# Mutations in a nanobody against a Chryseobacterium protein

The target was an alpha amylase C-terminal domain-containing protein from Chryseobacterium.

Target sequence: MDYFDHPNCIAFVRTGDEKHPGCVVIMSNSEEGYKEIELGKEHADSVYIDFLKNRHEEIAADQNGNAVLRVNSGSVSVWVKKQTP

Starting nanobody, numbered sequentially along the chain: QVQLVESGGGLVQAGDSLRLSCAASGRSINHLFVAWFRQAPGKEREFVAAIIPILRALYYADSVRGRFTISKDNAKNTVNLRMNSLKSEDTAIYYCAAREFNFNYDTLDETYFDYWGQGTQVTVSS

Predicted complex (target, then binder):
């Protein structure tokens, strides 16, 4: 199976600004899912983590600022840019 | 049939860096879940870091987070582990392992990994 768009999975993108980084909320009402998110070229190679810690991987956006963000079955993840110290 | 070959091990001083490479053949790494495990003498093998290359999803053991970086090179079909700020407790045989990527199973339990390399020795002296 070579496509990963899942119909029971919705995403909400909050763009943010320079002082308030945005986030991507992904929700599933049944199965594990994912969404391909266009974060923007200014976010190329940026690393995202699940603020709620329901998923434990770190996701690196590609050179175009695109990322595949995942969510657990019947769950929510809030993907935020990993803070640098 | 997937074959994995590790390289880049060696003897280094504490504080040094090393870069390990895991070359895969027989399968594109974009179909794999690839992990590094390590085993020190007399200890159980433990998880170090892993990547799902197609997703650019990265996993780290707490003991190496911030010091080690896992990455991929699609052109060479390799997964790399850059190890910075090495400590004597990082001394071990490092193994590359892989399994077919399955969206439902991204467990880091070594028993789920079907393909293993021969291992490469990393020795960190004081």
């Amino acid at each position: 199976m070579d496509y990963f768009d899942h119909p029971n999975c919705i995403a909400f993108v909050r763009t943010g600004d320079e002082k308030h980084p945005g986030c991507v909320v992904i929700m599933s009402n049944s199965e594990e899912g994912y969404k391909e998110i266009e974060l923007g070229k200014e976010h190329a190679d940026s690393v995202y983590i699940d603020f709620l810690k329901n998923r434990h991987e770190e996701i690196a956006a590609d050179q175009n600022g695109n990322a595949v963000l995942r969510v657990n079955s019947g769950s929510v993840s809030v993907w935020v840019k990993k803070q640098t110290p | 049939q997937v074959q994995l070959v590790e390289s880049g091990g060696g003897l280094v001083q504490a504080g040094d860096s090393l870069r390990l490479s895991c070359a895969a053949s027989g399968r594109s790494i974009n179909h794999l879940f690839v992990a590094w495990f390590r085993q020190a003498p007399g200890k159980e093998r433990e998880f170090v870091a892993a990547i799902i290359p197609i997703l650019r999803a990265l996993y780290y053991a707490d003991s190496v987070r911030g010091r080690f970086t896992i990455s991929k090179d699609n052109a060479k079909n390799t997964v790399n582990l850059r190890m910075n700020s090495l400590k004597s407790e990082d001394t071990a045989i490092y193994y590359c392992a892989a399994r077919e990527f399955n969206f439902n199973y991204d467990t880091l339990d070594e028993t789920y990994f079907d393909y293993w390399g021969q291992g490469t020795q990393v020795t960190v002296s004081s």

All structures and binding changes came from computational prediction, and none was measured in the lab.

## 1. p.Asp106Val

Given p.Asp106Val, the binder was predicted to bind far worse than the starting design, which remained the baseline. In CDR3, Asp106 had formed salt bridges with target Arg55 and Arg70, despite lying near the like charge of target Glu57. Valine offered those arginines neither a charge nor a hydrogen-bonding side chain, which may explain why the mutant could not be placed reliably on the target.

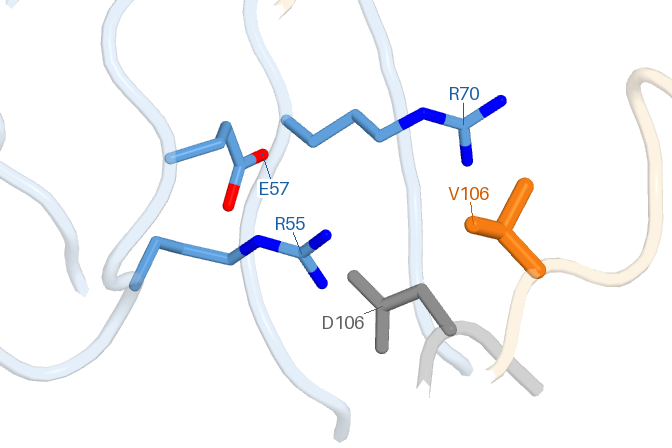
The p.Asp106Val site, with the old side chain in gray, the new one in orange, and target Arg55, Glu57 and Arg70 in blue. Throughout, dashed lines are the polar contacts of just the one model drawn; the discussion ignores those that don't recur across predictions.

## 2. p.Tyr59Val and p.Phe103Leu

Together, p.Tyr59Val and p.Phe103Leu sharply lowered predicted affinity, and neither was kept. Binder Tyr59 in CDR2 had rested against target Glu57. Binder Phe103 in CDR3 had lain against target Tyr34 and Arg70, its backbone hydrogen-bonded to that arginine. The mutant had no dependable binding mode. Removing both aromatic rings may have cost packing, but their separate effects were unresolved.

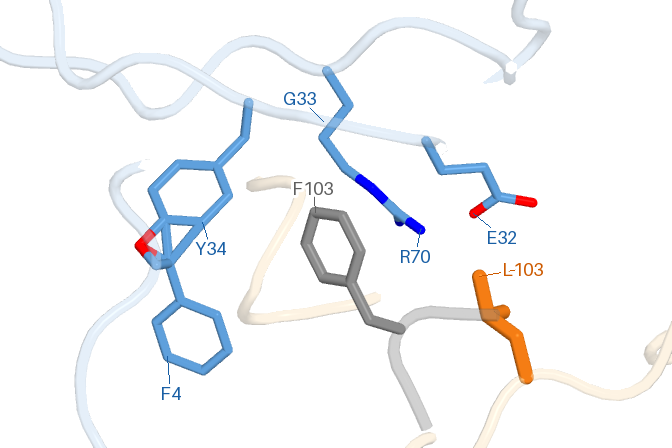
The p.Phe103Leu mutation overlaid on the baseline pose, near target Glu32, Tyr34 and Arg70.

## 3. p.Ile52Gln and p.Asn104Phe

The p.Ile52Gln and p.Asn104Phe changes badly hurt modelled binding, so the baseline stood. Binder Ile52 in CDR2 had only grazed target Arg70, and binder Asn104 in CDR3 had only brushed target Glu32. One mutation made a hydrophobic position polar, and the other replaced a small amide with a bulky ring. No convincing complex emerged, a result that such light contacts did not explain.

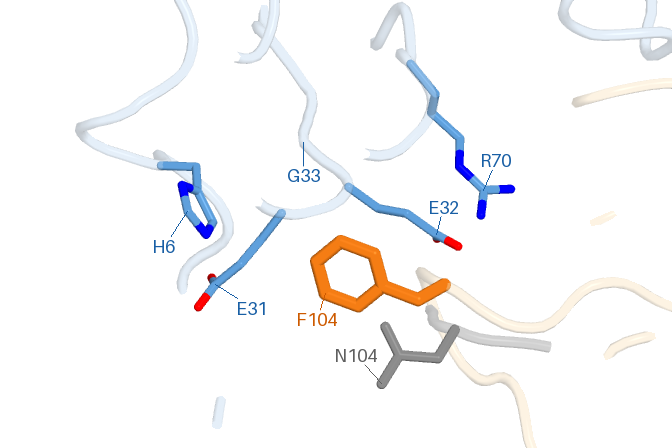
The p.Asn104Phe mutation overlaid on the baseline pose, near target Glu31, Glu32 and Arg70.

## 4. p.Leu55Val and p.Leu58Val

The read on p.Leu55Val with p.Leu58Val was a large predicted loss in affinity, and the pair was dropped. In CDR2, Leu55 had made hydrophobic contact with target Val68, while Leu58 had hydrogen-bonded to target Glu58, backbone to backbone. The mutant's position on the target was uncertain. Valine is shorter and branches closer to the main chain, so it may have fitted this surface less well at either site.

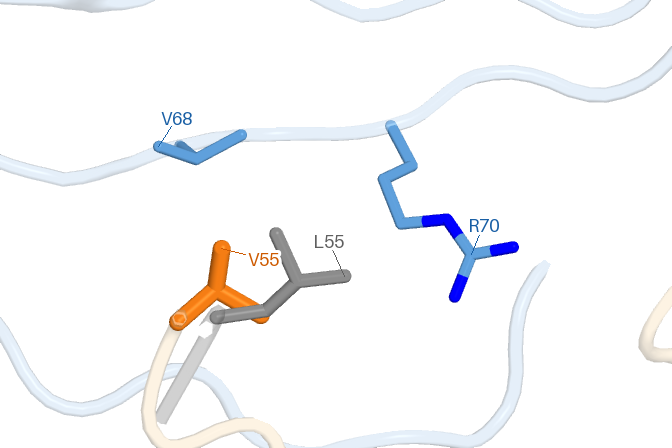
The p.Leu55Val mutation superimposed on the baseline pose, beside target Val68 and Arg70.

## 5. p.Phe103Ile

With p.Phe103Ile, the binder was expected to bind far better, and this mutant became the baseline. Like phenylalanine, Ile103 in CDR3 sat against target Tyr34 and made a backbone hydrogen bond to target Arg70, but it no longer packed against that arginine.

In the new complex, binder Tyr59 hydrogen-bonded to target Arg70, binder Leu55 leaned on the same residue, and binder Asn104 settled against target Glu32. Replacing the ring with a smaller, branched hydrophobic group plausibly let these neighbours fit more closely.

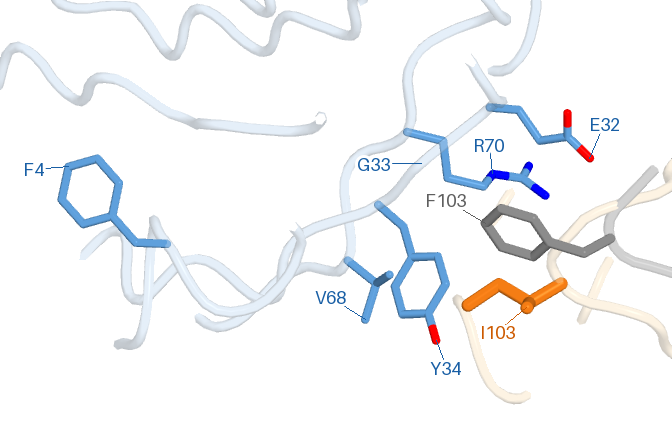
The p.Phe103Ile site among target Glu32, Tyr34, Val68 and Arg70.

## 6. p.Leu55Gln and p.Asp106Thr

Combining p.Leu55Gln and p.Asp106Thr left predicted affinity about the same, and the baseline was retained. In CDR2, Gln55 still touched target Val68 and now hydrogen-bonded to target Arg70. In CDR3, Thr106 replaced the aspartate's salt bridges with a hydrogen bond to target Arg55 and packing against target Arg70.

Binder Arg56 gained a hydrogen bond to the backbone of target Ala61. However, binder Ala57, Tyr59 and Asn104 lost their respective contacts with target Glu57, Arg70 and Glu32. The new polar interactions may have offset the losses, though neither mutation was shown to be neutral alone.

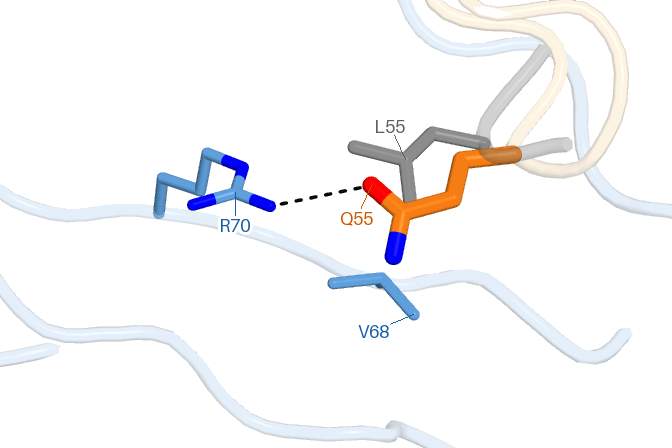
The p.Leu55Gln site beside target Val68 and Arg70.

## 7. p.Asp106Glu

The p.Asp106Glu change hurt predicted binding and was not kept. Binder Glu106 preserved the salt bridge with target Arg70 but lost the one with target Arg55. Nearby in CDR3, Ile103 lost its backbone hydrogen bond to target Arg70, and Asn104 came away from target Glu32. Because the charge was unchanged, the extra methylene was the likely problem: it may have carried the carboxylate out of position between the arginines.

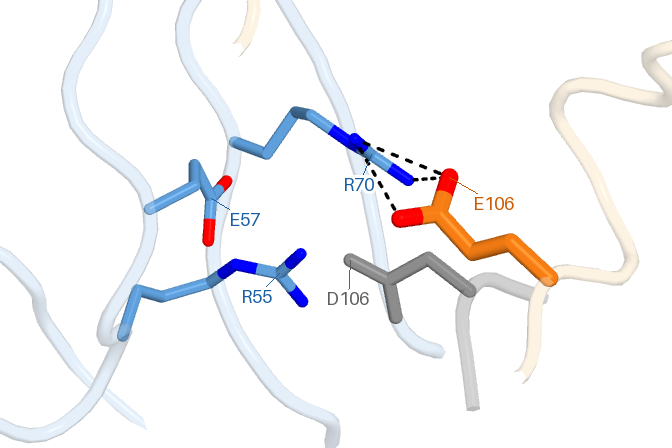
The p.Asp106Glu site with target Arg55, Glu57 and Arg70.

## 8. p.Ala57Asn

For p.Ala57Asn, the prediction was a loss in affinity, so alanine stayed. This CDR2 residue had nestled against target Glu57, whereas asparagine lay against target Ile59. Binder Arg65 gained a hydrogen bond to the backbone of target His56, but binder Tyr59 lost its bond to target Arg70, and binder Asn104 stopped packing against target Glu32. The larger, polar side chain seemed to disturb the fit beyond its own site.

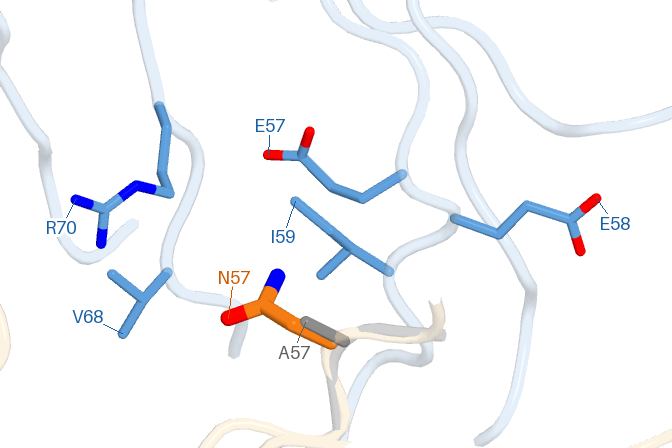
The p.Ala57Asn site near target Glu57, Glu58 and Ile59.

## 9. p.Leu55Val and p.Arg56Gly

Given p.Leu55Val and p.Arg56Gly, the binder was predicted to bind much more weakly, and the baseline held. In CDR2, Arg56 had formed a salt bridge with target Asp45 and stretched along target Ala60, Ala61 and Asp62. Glycine retained only the main-chain hydrogen bond with target Ala60. Binder Val55 still reached target Val68 but no longer Arg70.

Binder Ala57, Tyr59 and Asn104 also lost their respective contacts with target Glu57, Arg70 and Glu32. Removing the arginine side chain was a plausible cause, although the valine may have contributed.

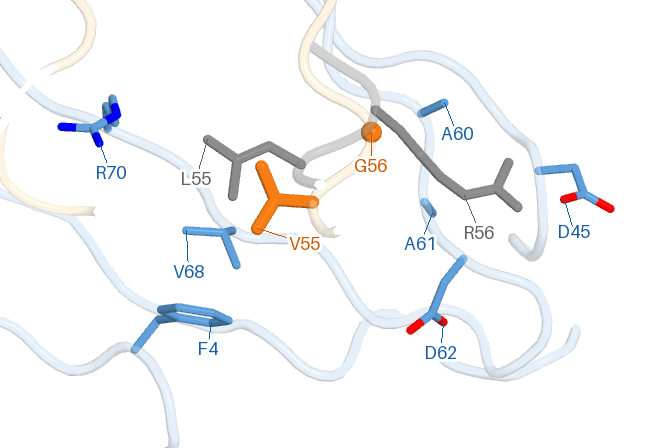
The p.Arg56Gly and p.Leu55Val sites with target Asp45, Ala60, Asp62, Val68 and Arg70.

## 10. p.Arg56Lys and p.Tyr59Ser

Introducing p.Arg56Lys and p.Tyr59Ser greatly lowered computed affinity, and both were discarded. No trustworthy pose was available to show the new CDR2 contacts. Lysine kept the positive charge that had paired with target Asp45, but lacked arginine's flat, hydrogen-bonding guanidinium group. Serine lacked the ring that had lain on target Glu57 and the reach of the tyrosine that had bonded to target Arg70. Either change could have been responsible.

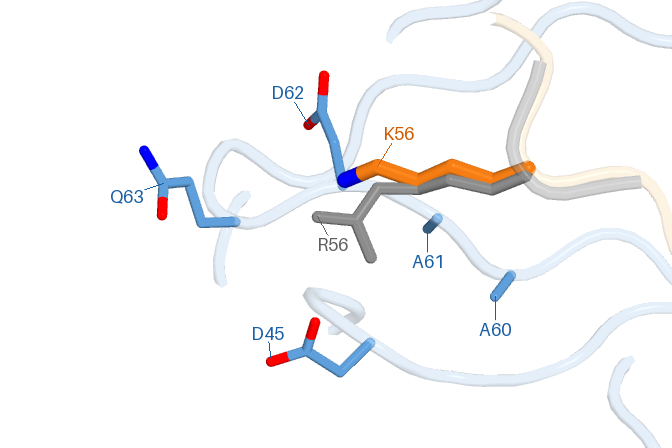
The p.Arg56Lys mutation overlaid on the baseline pose, near target Asp45, Ala60, Ala61 and Asp62.

## 11. p.Tyr59Ser

The p.Tyr59Ser change alone severely hurt predicted binding and was rejected. Again the binder could not be positioned with confidence. Keeping a hydroxyl was not enough, probably because the tyrosine ring both covered target Glu57 and held that hydroxyl within reach of target Arg70. This mutation was sufficient to account for the previous result, leaving the effect of lysine at binder position 56 unknown.

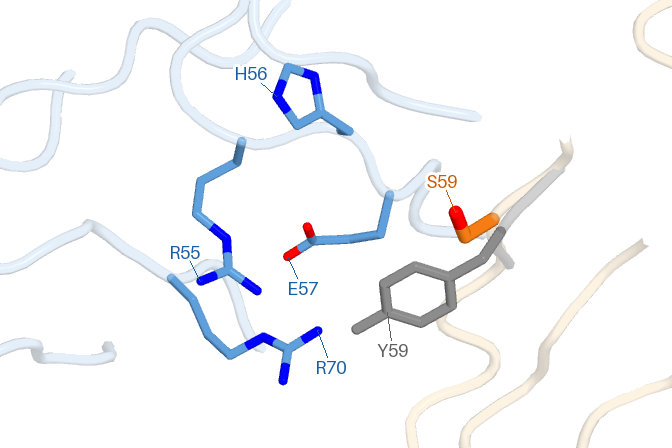
The p.Tyr59Ser mutation superimposed on the baseline pose, with target Arg55, His56, Glu57 and Arg70.

## 12. p.Ile103Val

The read on p.Ile103Val was a predicted drop in affinity, and isoleucine was retained. Binder Val103 still met target Tyr34, but its backbone no longer hydrogen-bonded to target Arg70. Since isoleucine had also outperformed phenylalanine, the site appeared to favor an intermediate size, with valine perhaps too short to seat CDR3 as well.

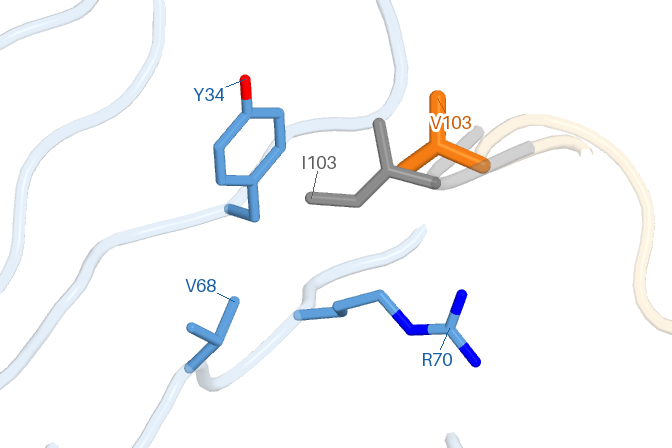
The p.Ile103Val site beside target Tyr34, Val68 and Arg70.

## 13. p.Leu55Val and p.Arg56Ser

With p.Leu55Val and p.Arg56Ser, the binder was expected to bind far worse, so the baseline was unchanged. Binder Ser56 kept the main-chain hydrogen bond and packing with target Ala60, but lost the salt bridge to Asp45 and contact with Ala61 and Asp62. Binder Val55 touched target Val68 without reaching Arg70, and binder Ala57, Tyr59 and Asn104 lost the same contacts as in mutant 9. Backbone pairing seemed insufficient to sustain the CDR2 fit, though the cost could not be divided between the shortened side chains.

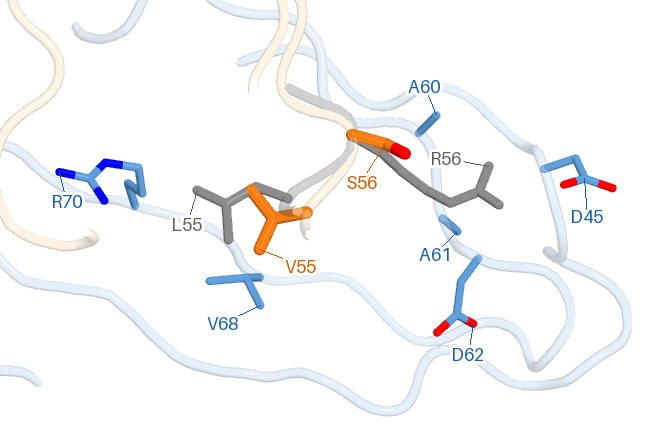
The p.Arg56Ser and p.Leu55Val sites with target Asp45, Ala60, Asp62, Val68 and Arg70.

## 14. p.Ile52Pro and p.Arg56Lys

Together, p.Ile52Pro and p.Arg56Lys steeply reduced predicted affinity and were not carried forward. The mutant gave no reliable complex. Binder Ile52 had made only glancing contact with target Arg70, but proline restricts the backbone and might have reshaped CDR2. Lysine might also have fitted less well than arginine around target Asp45 and Asp62. Neither explanation was isolated.

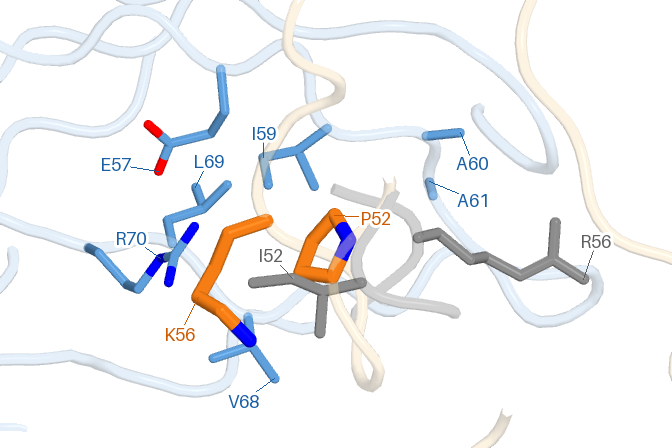
The p.Arg56Lys and p.Ile52Pro mutations overlaid on the baseline pose, near target Ala60, Ala61, Val68 and Arg70.

## 15. p.Tyr59Asn

The p.Tyr59Asn change strongly hurt modelled binding, and tyrosine stayed. Binder Asn59 touched target Glu57 and hydrogen-bonded to its backbone, but the bond to target Arg70 was gone. The binder shifted, and its Ala57, Tyr60 and Asn104 lost their packing against target Glu57, Glu58 and Glu32, respectively. As with serine, a short polar side chain apparently could not replace tyrosine's bulk and reach.

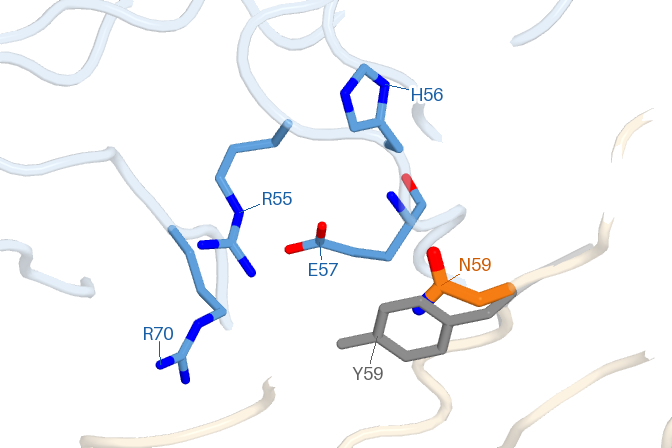
The p.Tyr59Asn site with target Arg55, His56, Glu57 and Arg70.

## 16. p.Asn104His and p.Tyr105Asn

For p.Asn104His with p.Tyr105Asn, the prediction was a gain in affinity, and both mutations joined the baseline. In CDR3, His104 kept the packing against target Glu32 and added a hydrogen bond to it, a natural pairing for an imidazole and an acidic residue. Binder position 105 had no consistent target contact before or after, and binder Ile103 lost its backbone hydrogen bond to target Arg70. The histidine's bond offered a plausible explanation, but an indirect effect of Asn105 on the loop could not be excluded.

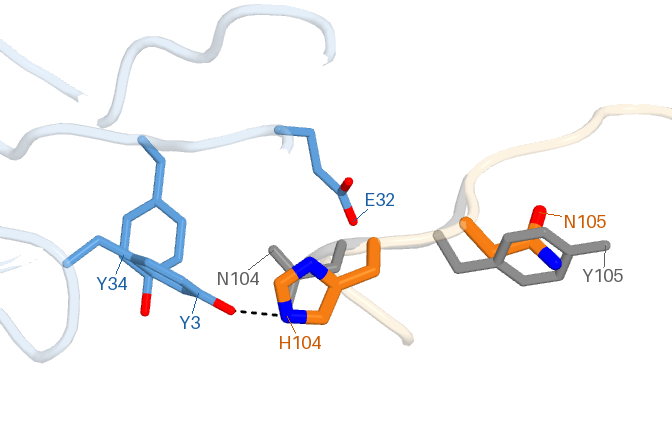
The p.Asn104His and p.Tyr105Asn sites near target Tyr3, Glu32 and Tyr34.

## 17. p.Leu58Met

Given p.Leu58Met, the binder was predicted to bind about as well as the baseline, which was retained. In CDR2, Met58 preserved the main-chain hydrogen bond with target Glu58 and added packing against it. The extra contact brought no evident benefit, suggesting that this position contributed mainly through its backbone.

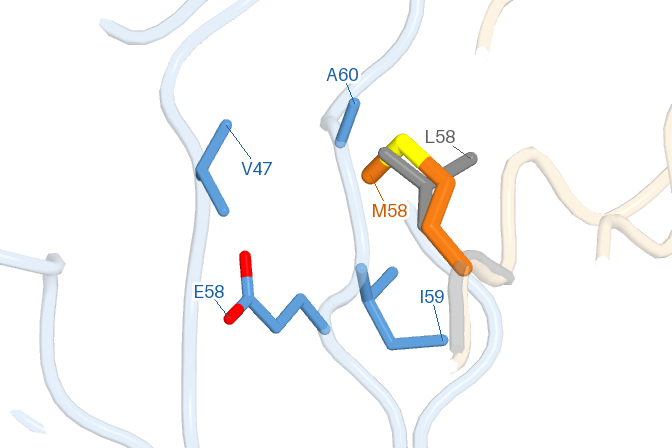
The p.Leu58Met site with target Val47, Glu58, Ile59 and Ala60.

## Final design

The best design carried p.Phe103Ile, p.Asn104His and p.Tyr105Asn. It was predicted to bind far better than the starting nanobody, although confidence in its modelled interface was only moderate.

Final sequence: QVQLVESGGGLVQAGDSLRLSCAASGRSINHLFVAWFRQAPGKEREFVAAIIPILRALYYADSVRGRFTISKDNAKNTVNLRMNSLKSEDTAIYYCAAREFNIHNDTLDETYFDYWGQGTQVTVSS

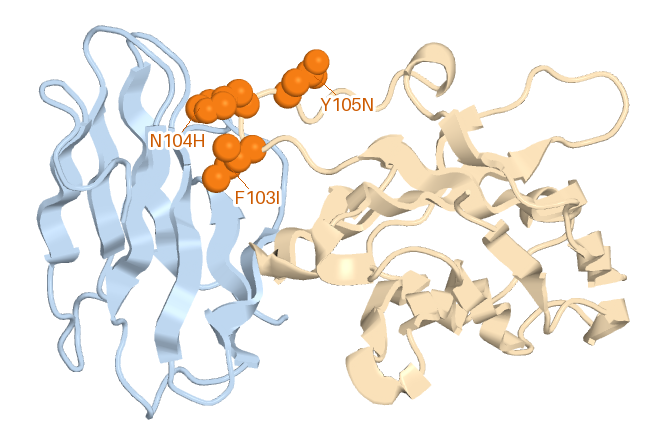
The whole final complex, with the target in pale blue, the binder in pale orange and the side chains that differ from the start as orange spheres.

## What the predictions favored

The predictions favored a CDR2 laid along a target strand, with the backbones of binder Arg56 and Leu58 bonded to target Ala60 and Glu58. The preferred side chains were a long, positive Arg56 reaching target Asp45, a small Ala57 beside target Glu57, and an aromatic Tyr59 spanning target Glu57 and Arg70. Binder Leu55 covered target Val68, with glutamine tolerated there alongside Thr106, and position 58 accepted leucine or methionine. Framework Tyr60 and Arg65 also engaged target Glu58 but were never mutated.

In CDR3, the clearest preference was for a medium-sized, branched hydrophobic residue, Ile103, against target Tyr34. Binder His104, hydrogen-bonded to target Glu32, was favored in combination with Asn105. Binder position 106 appeared to suit a short polar side chain engaging target Arg55 and Arg70: aspartate, or threonine when paired with Gln55.

The predictions argued against serine or asparagine at binder position 59, asparagine at 57, phenylalanine or valine at 103, and valine or glutamate at 106. Every mutant that replaced binder Ile52 or Arg56, or put valine at 55, also fared far worse, though each carried a second mutation that may have shared the blame.